# Substitutions in a nanobody against a GIY-YIG protein

The target is a GIY-YIG domain-containing protein from *Planctobacterium marinum*, possibly a single domain of it.

Target sequence: MVAKTLMWFVYLLRVQQSQALYCGISNDLEARIASHRKGTGAKYLRNKPFELVWFMALEGRSLASKYEYQIKRLPKKEKERLVQNAPHPVHFDFSDQQ

The site combines a strand region, including Leu52 to Glu59, with a helical surface that includes Leu63, Lys66, Tyr67, Gln70, Arg81, Leu82 and Asn85. The binder is a nanobody, and numbering is sequential along each chain.

Starting design: QVQLQESGGGLEQPGGSLRLSCATSGVLSSFNSIGWYRQAPGKQRELVATFLTEGITIYADFVEGRFTISRDNAKNTVYLQMNGLRPEDTAVYYCHAQRISPRRISVYDYWGQGTQVTVSS

This is the structural model for those sequences.
């Protein structure tokens, strides 16, 4: 069974210059981030350095869309709570995973 | 190693109530999300309710205001109050938590063993 291959992601990117948080969804987070960096993704992100600062893995696009809608409507300080509450932001060894 | 232990399931009549508990061996704030899924026989597992963080929750549409997720940080426990139970709520209810690393784009999922909720027809 390949249950994890059905995953969708809702994610937050931090635009480095403005410190704005951009929210999106994807079924292939690495590929989507690469597309954004190449300038073939969201127009808002073209030529703007950014970093991935938060995400959540969800079963299915419908759930990811519902989360995206709710997260986009959060005030920025609440979005910052999601980012700042992320556990183990530094040097957690993930070599035993993936 | 994180462990999740559900309790509080059982048999109820339509319209009845149950409160599920999920005790965790980890600190609740260490999870990026924690909440409840369910799976009925022959169906796919589905979200019921989850915290994205304290104060921010998501409910599935079918909940229709009947269930409430809550948490007690001092007890490292998450609850699901289930009111207005219907036969279609019959399922195994699982506690689920997730930790993530944005830098490595990696995820750890944690599942309890489940607790049976049965609503008689």
């Amino acid at each position: 069974m390949v249950a994890k291959t059905l995953m969708w992601f809702v994610y937050l990117l931090r635009v480095q210059q403005s410190q704005a948080l951009y929210c999106g969804i994807s079924n292939d987070l690495e590929a989507r981030i690469a597309s954004h960096r190449k300038g073939t993704g969201a127009k808002y992100l073209r030529n703007k350095p950014f970093e991935l600062v938060w995400f959540m893995a969800l079963e299915g696009r419908s759930l990811a869309s519902k989360y995206e809608y709710q997260i986009k409507r959060l005030p920025k300080k609440e979005k910052e709570r999601l980012v700042q509450n992320a556990p183990h932001p530094v040097h957690f060894d993930f070599s035993d995973q993936q | 190693q994180v462990q999740l232990q559900e309790s509080g399931g059982g048999l109820e009549q339509p319209g009845g109530s149950l409160r599920l508990s999920c005790a965790t061996s980890g600190v609740l704030s260490s999870f990026n999300s924690i909440g409840w899924y369910r799976q009925a026989p022959g169906k796919q597992r589905e979200l019921v309710a989850t915290f994205l963080t304290e104060g921010i929750t998501i409910y599935a549409d079918f909940v229709e205001g009947r269930f409430t997720i809550s948490r007690d940080n001092a007890k490292n426990t998450v609850y699901l109050q289930m009111n207005g139970l219907r036969p279609e709520d019959t399922a195994v209810y699982y506690c689920h938590a997730q930790r993530i690393s944005p830098r490595r784009i990696s995820v750890y999922d944690y599942w309890g063993q489940g607790t049976q909720v049965t609503v008689s027809s």

All structures and changes in binding here come from computation, with none measured. Each trial is compared with the reference, the best design so far.

## 1. What does Q98N do in CDR3?

Predicted affinity is lower. The binder's Gln98 rests against target Ala57 and hydrogen-bonds to its backbone, whereas Asn98 hardly reaches it and the pose shifts. Asparagine keeps the amide but is one carbon shorter, so reach probably matters.

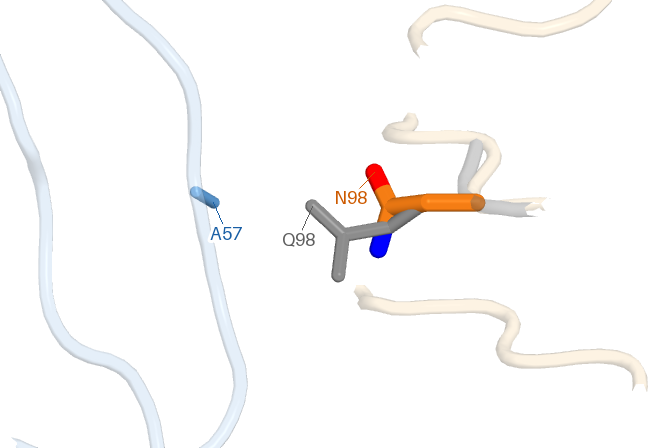
Q98N beside target Ala57, the old binder overlaid on the new pose, with the old side chain gray, the new orange and target residues blue. Each close-up shows one of several predicted models, with close polar atoms joined by dashes; the discussion ignores those that don't recur across predictions.

## 2. How does L52A fare in CDR2?

The variant is predicted to bind far worse. The binder's Leu52 sits against a hydrophobic patch of target Met56, Tyr67, Ile71 and Leu82. With alanine, no reliable pose emerges, plausibly because a methyl group cannot fill that space.

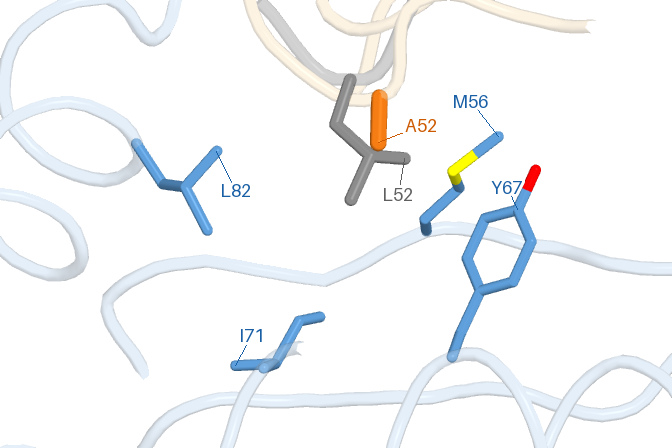
L52A overlaid on the earlier pose, with target Met56, Tyr67, Ile71 and Leu82.

## 3. What follows from E54R in CDR2?

This charge reversal is computed to be strongly unfavorable. The binder's Glu54 hydrogen-bonds through its backbone to target Arg81, while the variant cannot be placed with confidence. Repulsion between the two arginines is a plausible cause.

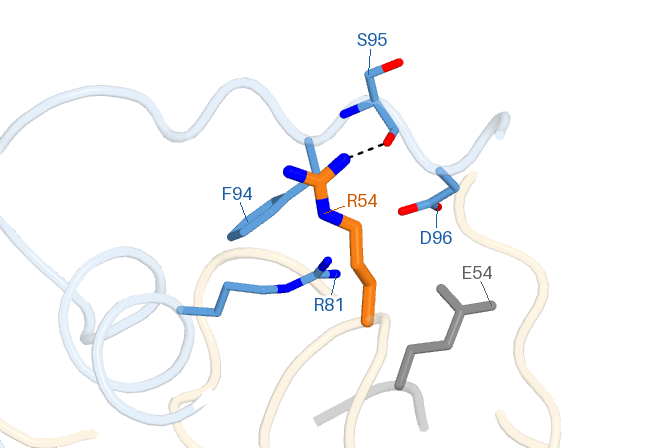
E54R with target Arg81, Phe94, Ser95 and Asp96.

## 4. What is the effect of I105V in CDR3?

Predicted affinity is about the same. The binder's Ile105 contacts target Leu29, Glu30 and Leu52, whereas Val105, in a shifted pose, meets target Phe92, Asp93 and Phe94. One set of contacts may compensate for the other.

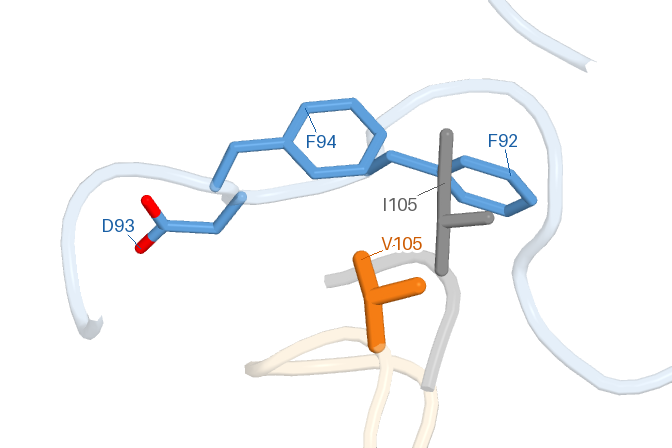
I105V with target Phe92, Asp93 and Phe94, the old binder overlaid on the new pose.

## 5. How does I58L in CDR2 compare?

It is computed to be neutral. Both isomers lie against target Tyr67 and Gln70, suggesting that this surface accepts either branching pattern in a hydrophobic side chain.

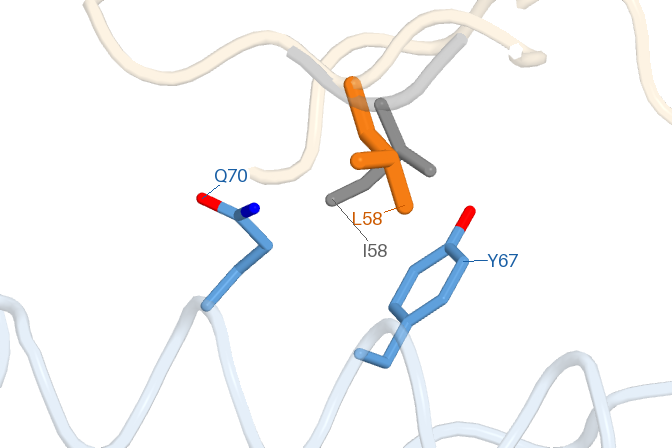
I58L with target Tyr67 and Gln70.

## 6. What happens with S33P in CDR1?

The nanobody is predicted to bind worse. Proline keeps serine's contact with target Met56, but the pose shifts, and the binder loses a hydrogen bond to target Arg81 and a salt bridge to target Lys66. Proline's constrained backbone may disturb how the binder sits.

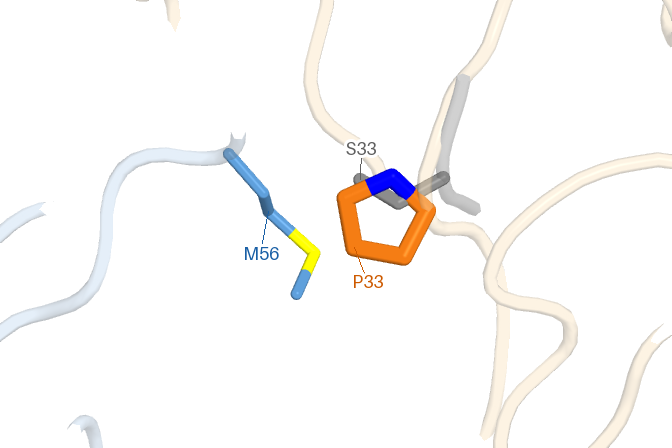
S33P with target Met56.

## 7. What does R104F do in CDR3?

Predicted binding hardly changes, although the pose shifts. Neither arginine nor phenylalanine makes a lasting contact with the target, which may explain why such different side chains are tolerated.

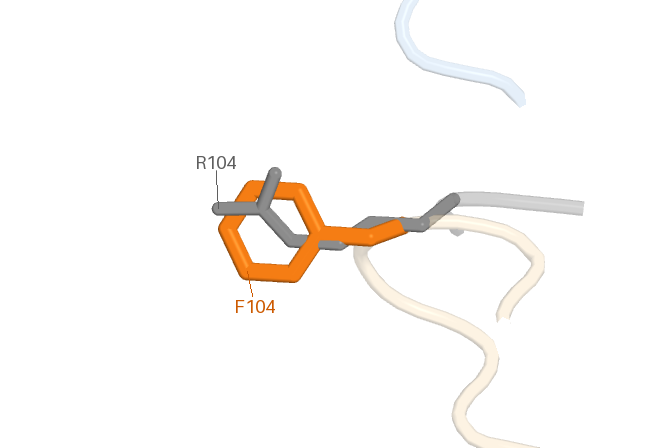
R104F, the old binder overlaid on the new pose, with no target residue near enough to draw.

## 8. How does L52F fare in CDR2?

Predicted affinity is far lower. Leucine's fit against target Met56, Tyr67, Ile71 and Leu82 gives way to an uncertain pose. Since alanine also fares badly, the patch seems to require a particular size and shape as well as hydrophobicity.

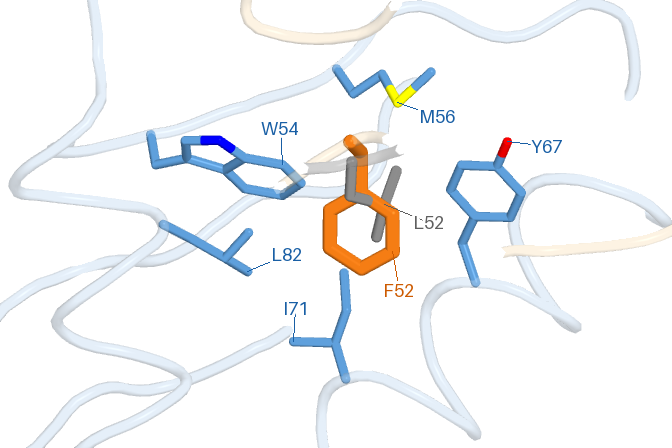
L52F overlaid on the earlier pose, with target Trp54, Met56, Tyr67, Ile71 and Leu82.

## 9. What follows from I100E in CDR3?

The variant is predicted to bind better and becomes the reference. The binder's Ile100 lies against target Trp54 and Phe55; Glu100 keeps the Phe55 contact and hydrogen-bonds to that residue's backbone. In the shifted pose, the binder's Asn32 bonds to the same backbone. Satisfying the strand's polar groups may contribute, though other contacts change too.

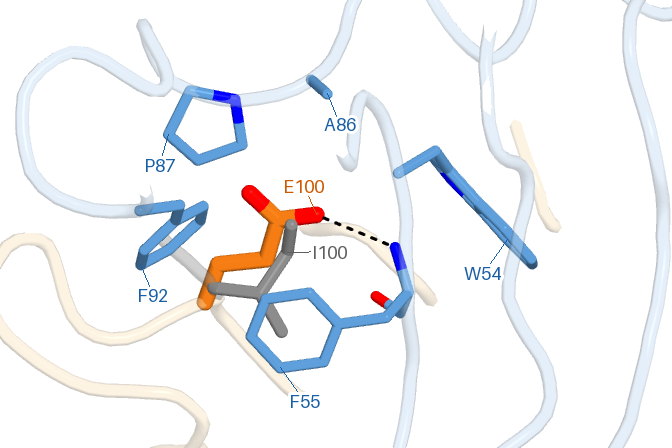
I100E with target Trp54, Phe55, Ala86, Pro87 and Phe92.

## 10. What is the effect of I58Q in CDR2?

It is computed to be strongly unfavorable. The binder's Ile58 lies along target Lys66, Tyr67 and Gln70, and glutamine yields no dependable pose. Leucine's earlier tolerance suggests that this helical surface needs a nonpolar partner.

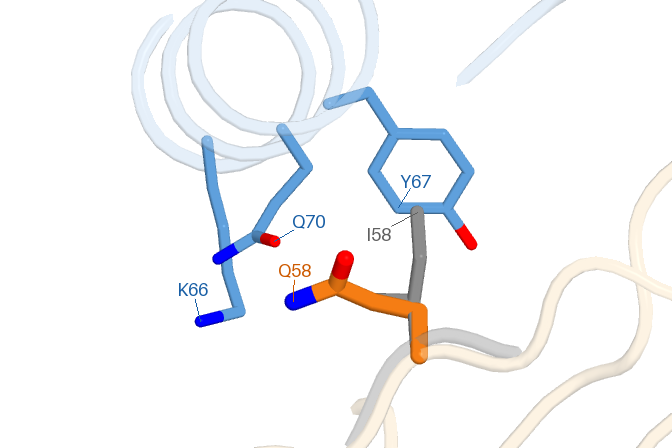
I58Q overlaid on the earlier pose, with target Lys66, Tyr67 and Gln70.

## 11. How does Y59W in CDR2 compare?

Predicted affinity stays about level. The binder's backbone at this position exchanges a hydrogen bond to target Lys66 for one to Gln70. An interaction made through the backbone may depend little on which ring is attached.

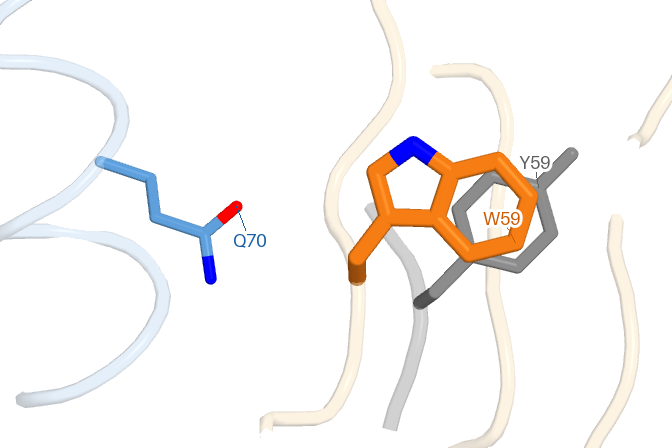
Y59W with target Gln70.

## 12. What happens with T50D in CDR2?

Predicted affinity is higher, and Asp50 joins Glu100 in the reference. The binder's Thr50 simply touches target Tyr67, while aspartate keeps that contact and adds a hydrogen bond. A carboxylate is a good acceptor for a tyrosine hydroxyl, which may outweigh the lost contact between binder Leu52 and target Ile71.

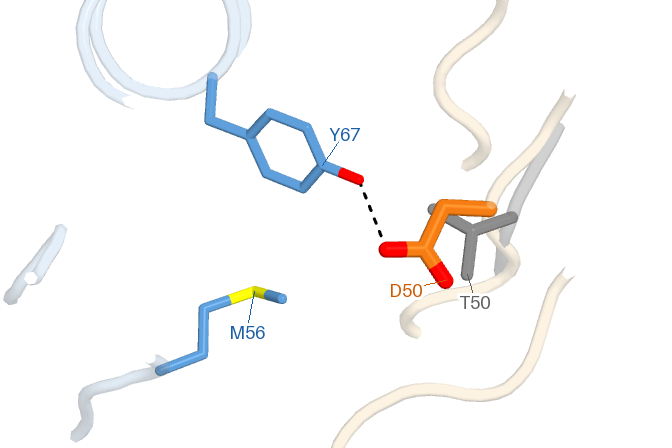
T50D with target Met56 and Tyr67.

## 13. What does E100T do in CDR3?

The substitution is computed to be favorable, so the reference now carries Asp50 and Thr100. Like glutamate, threonine touches target Phe55 and hydrogen-bonds to its backbone. The pose shifts: binder Arg99 regains target Pro87, and binder Pro102 regains target Leu52 and Val53, while binder Ile105 leaves target Phe55 and Phe94. The shorter, uncharged side chain may let the loop settle better.

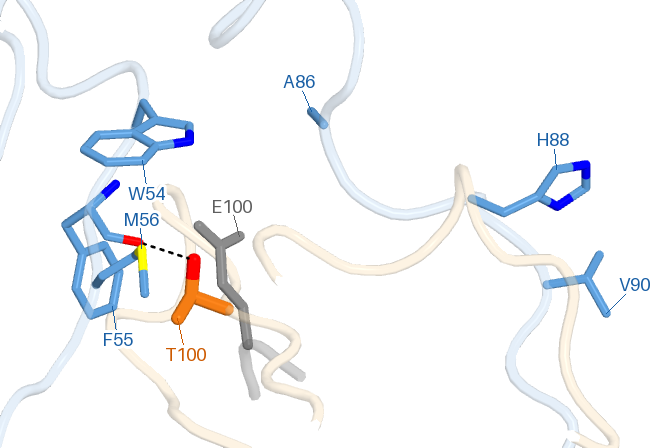
E100T with target Trp54, Phe55, Met56, Ala86, His88 and Val90.

## 14. How does S30A fare in CDR1?

The variant is predicted to bind about as well as the reference. The binder's Ser30 only grazes target Pro87, and Ala30 rests on target Phe92. This small contact seems to add little.

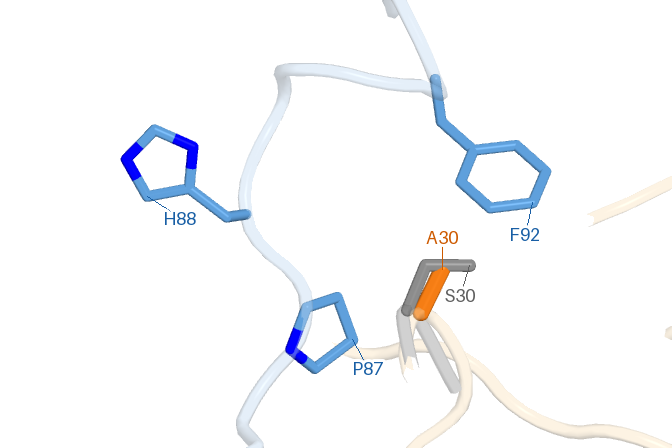
S30A with target Pro87, His88 and Phe92.

## 15. What follows from T53E in CDR2?

Predicted affinity is essentially unchanged. Both side chains lie against target Arg81 and hydrogen-bond to target Asn85, and glutamate adds a salt bridge to Arg81. The cost of desolvating the charges may offset it, as may the lost bond from binder Asn32 to target Phe55.

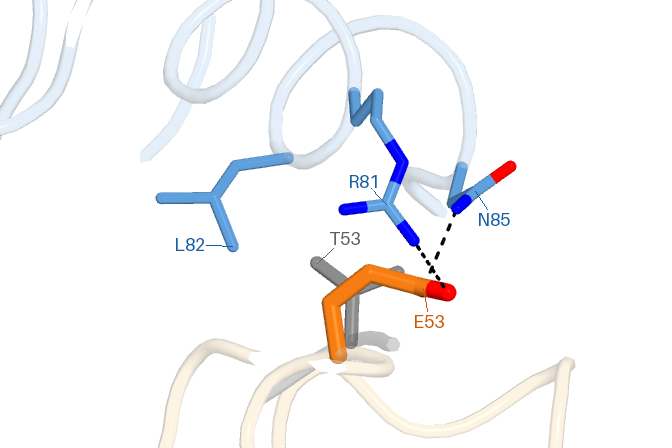
T53E with target Arg81, Leu82 and Asn85.

## 16. What is the effect of S29G in CDR1?

It is computed to be neutral. Serine only brushes target Asn85, and glycine is similarly marginal near target Asn85 and Pro87, so there is probably little to lose.

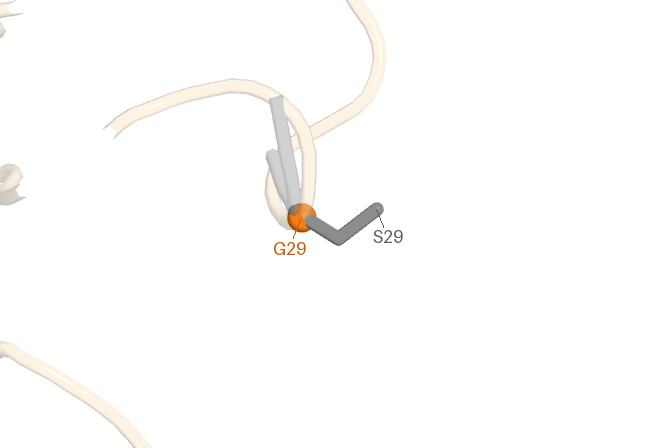
S29G, with no target residue near enough to draw.

## 17. How does T100I in CDR3 compare?

Predicted binding is about the same, and the reference keeps Thr100. Isoleucine still touches target Phe55, but the pose shifts and the hydrogen bonds to that backbone from binder positions 32 and 100 disappear.

Trials 9 and 13 would suggest a loss on returning to isoleucine, and the contacts do not explain its absence. The binder now has Asp50, and in this setting the two bonds appear dispensable.

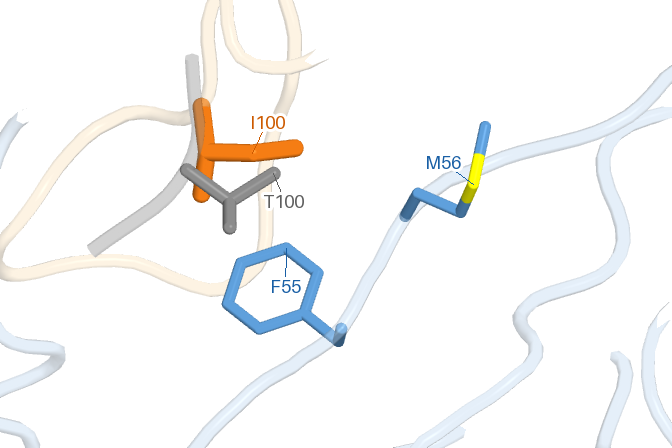
T100I with target Phe55 and Met56.

## 18. What happens with I56S in CDR2?

Predicted affinity holds roughly steady. The binder's Ile56 contacts target Leu74, Glu78 and Leu82, of which serine keeps only Leu74. Meanwhile, binder Leu52 regains target Ile71, which may compensate.

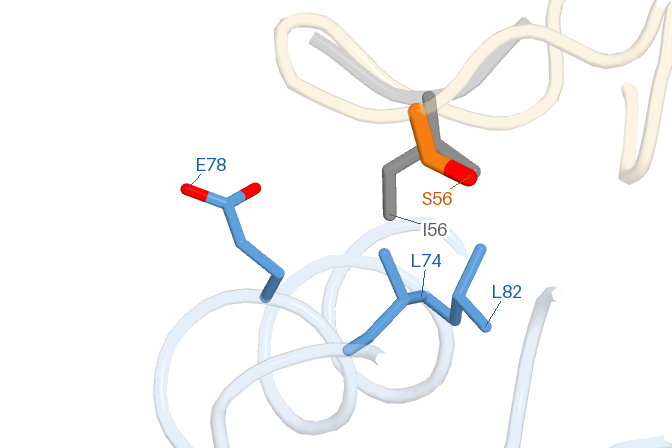
I56S with target Leu74, Glu78 and Leu82.

## 19. What does T53Q do in CDR2?

The computed effect on binding is negligible. Glutamine keeps threonine's contact with target Arg81 but loses the hydrogen bond to target Asn85. Together with T53E, this suggests that the position accepts several polar side chains without depending on that bond.

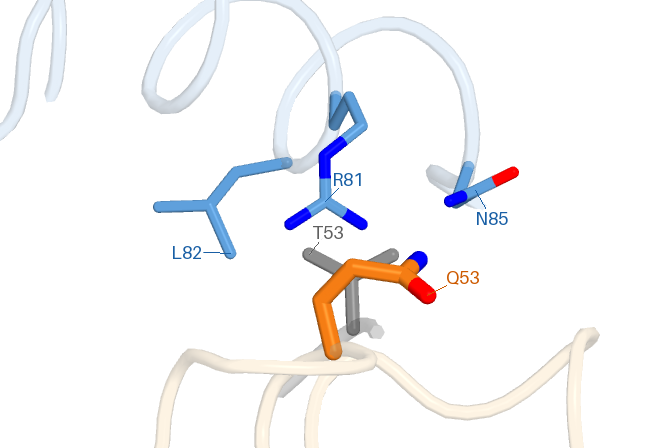
T53Q with target Arg81, Leu82 and Asn85.

## The final design and what the target wants

The best design is the reference from trial 13. It differs from the start by T50D and I100T and is predicted to bind far better, with a confidently modelled interface.

Final sequence: QVQLQESGGGLEQPGGSLRLSCATSGVLSSFNSIGWYRQAPGKQRELVADFLTEGITIYADFVEGRFTISRDNAKNTVYLQMNGLRPEDTAVYYCHAQRTSPRRISVYDYWGQGTQVTVSS

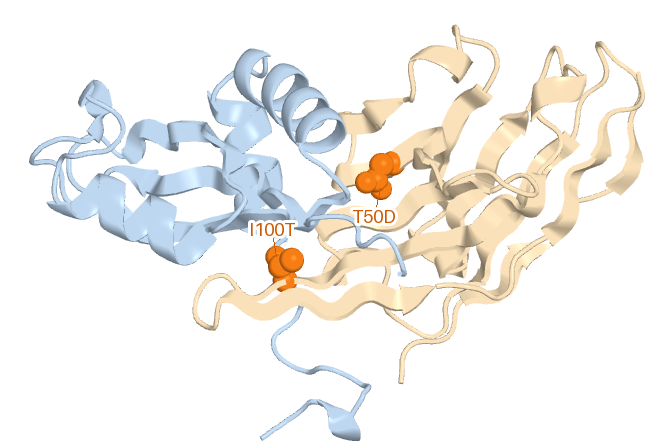
The final complex, with the target pale blue, the binder pale orange and side chains that differ from the start as orange spheres.

Around the target's Tyr67, the predictions favor aliphatic side chains in CDR2: leucine at binder position 52 and isoleucine or leucine at 58. They also favor aspartate at 50, which hydrogen-bonds to that tyrosine, and glutamate over arginine at 54, near target Arg81.

Along the target's strand, they favor the reach of binder Gln98 to the backbone of target Ala57. At binder position 100, threonine is preferred to glutamate, though isoleucine does about as well as threonine alongside Asp50. Binder positions 29, 30, 53, 56, 59, 104 and 105 tolerate the substitutions tried without clear gain.

The predictions argue against a much smaller or an aromatic side chain at binder position 52, a polar amide at 58, a positive charge at 54, a shorter amide at 98 and proline at 33.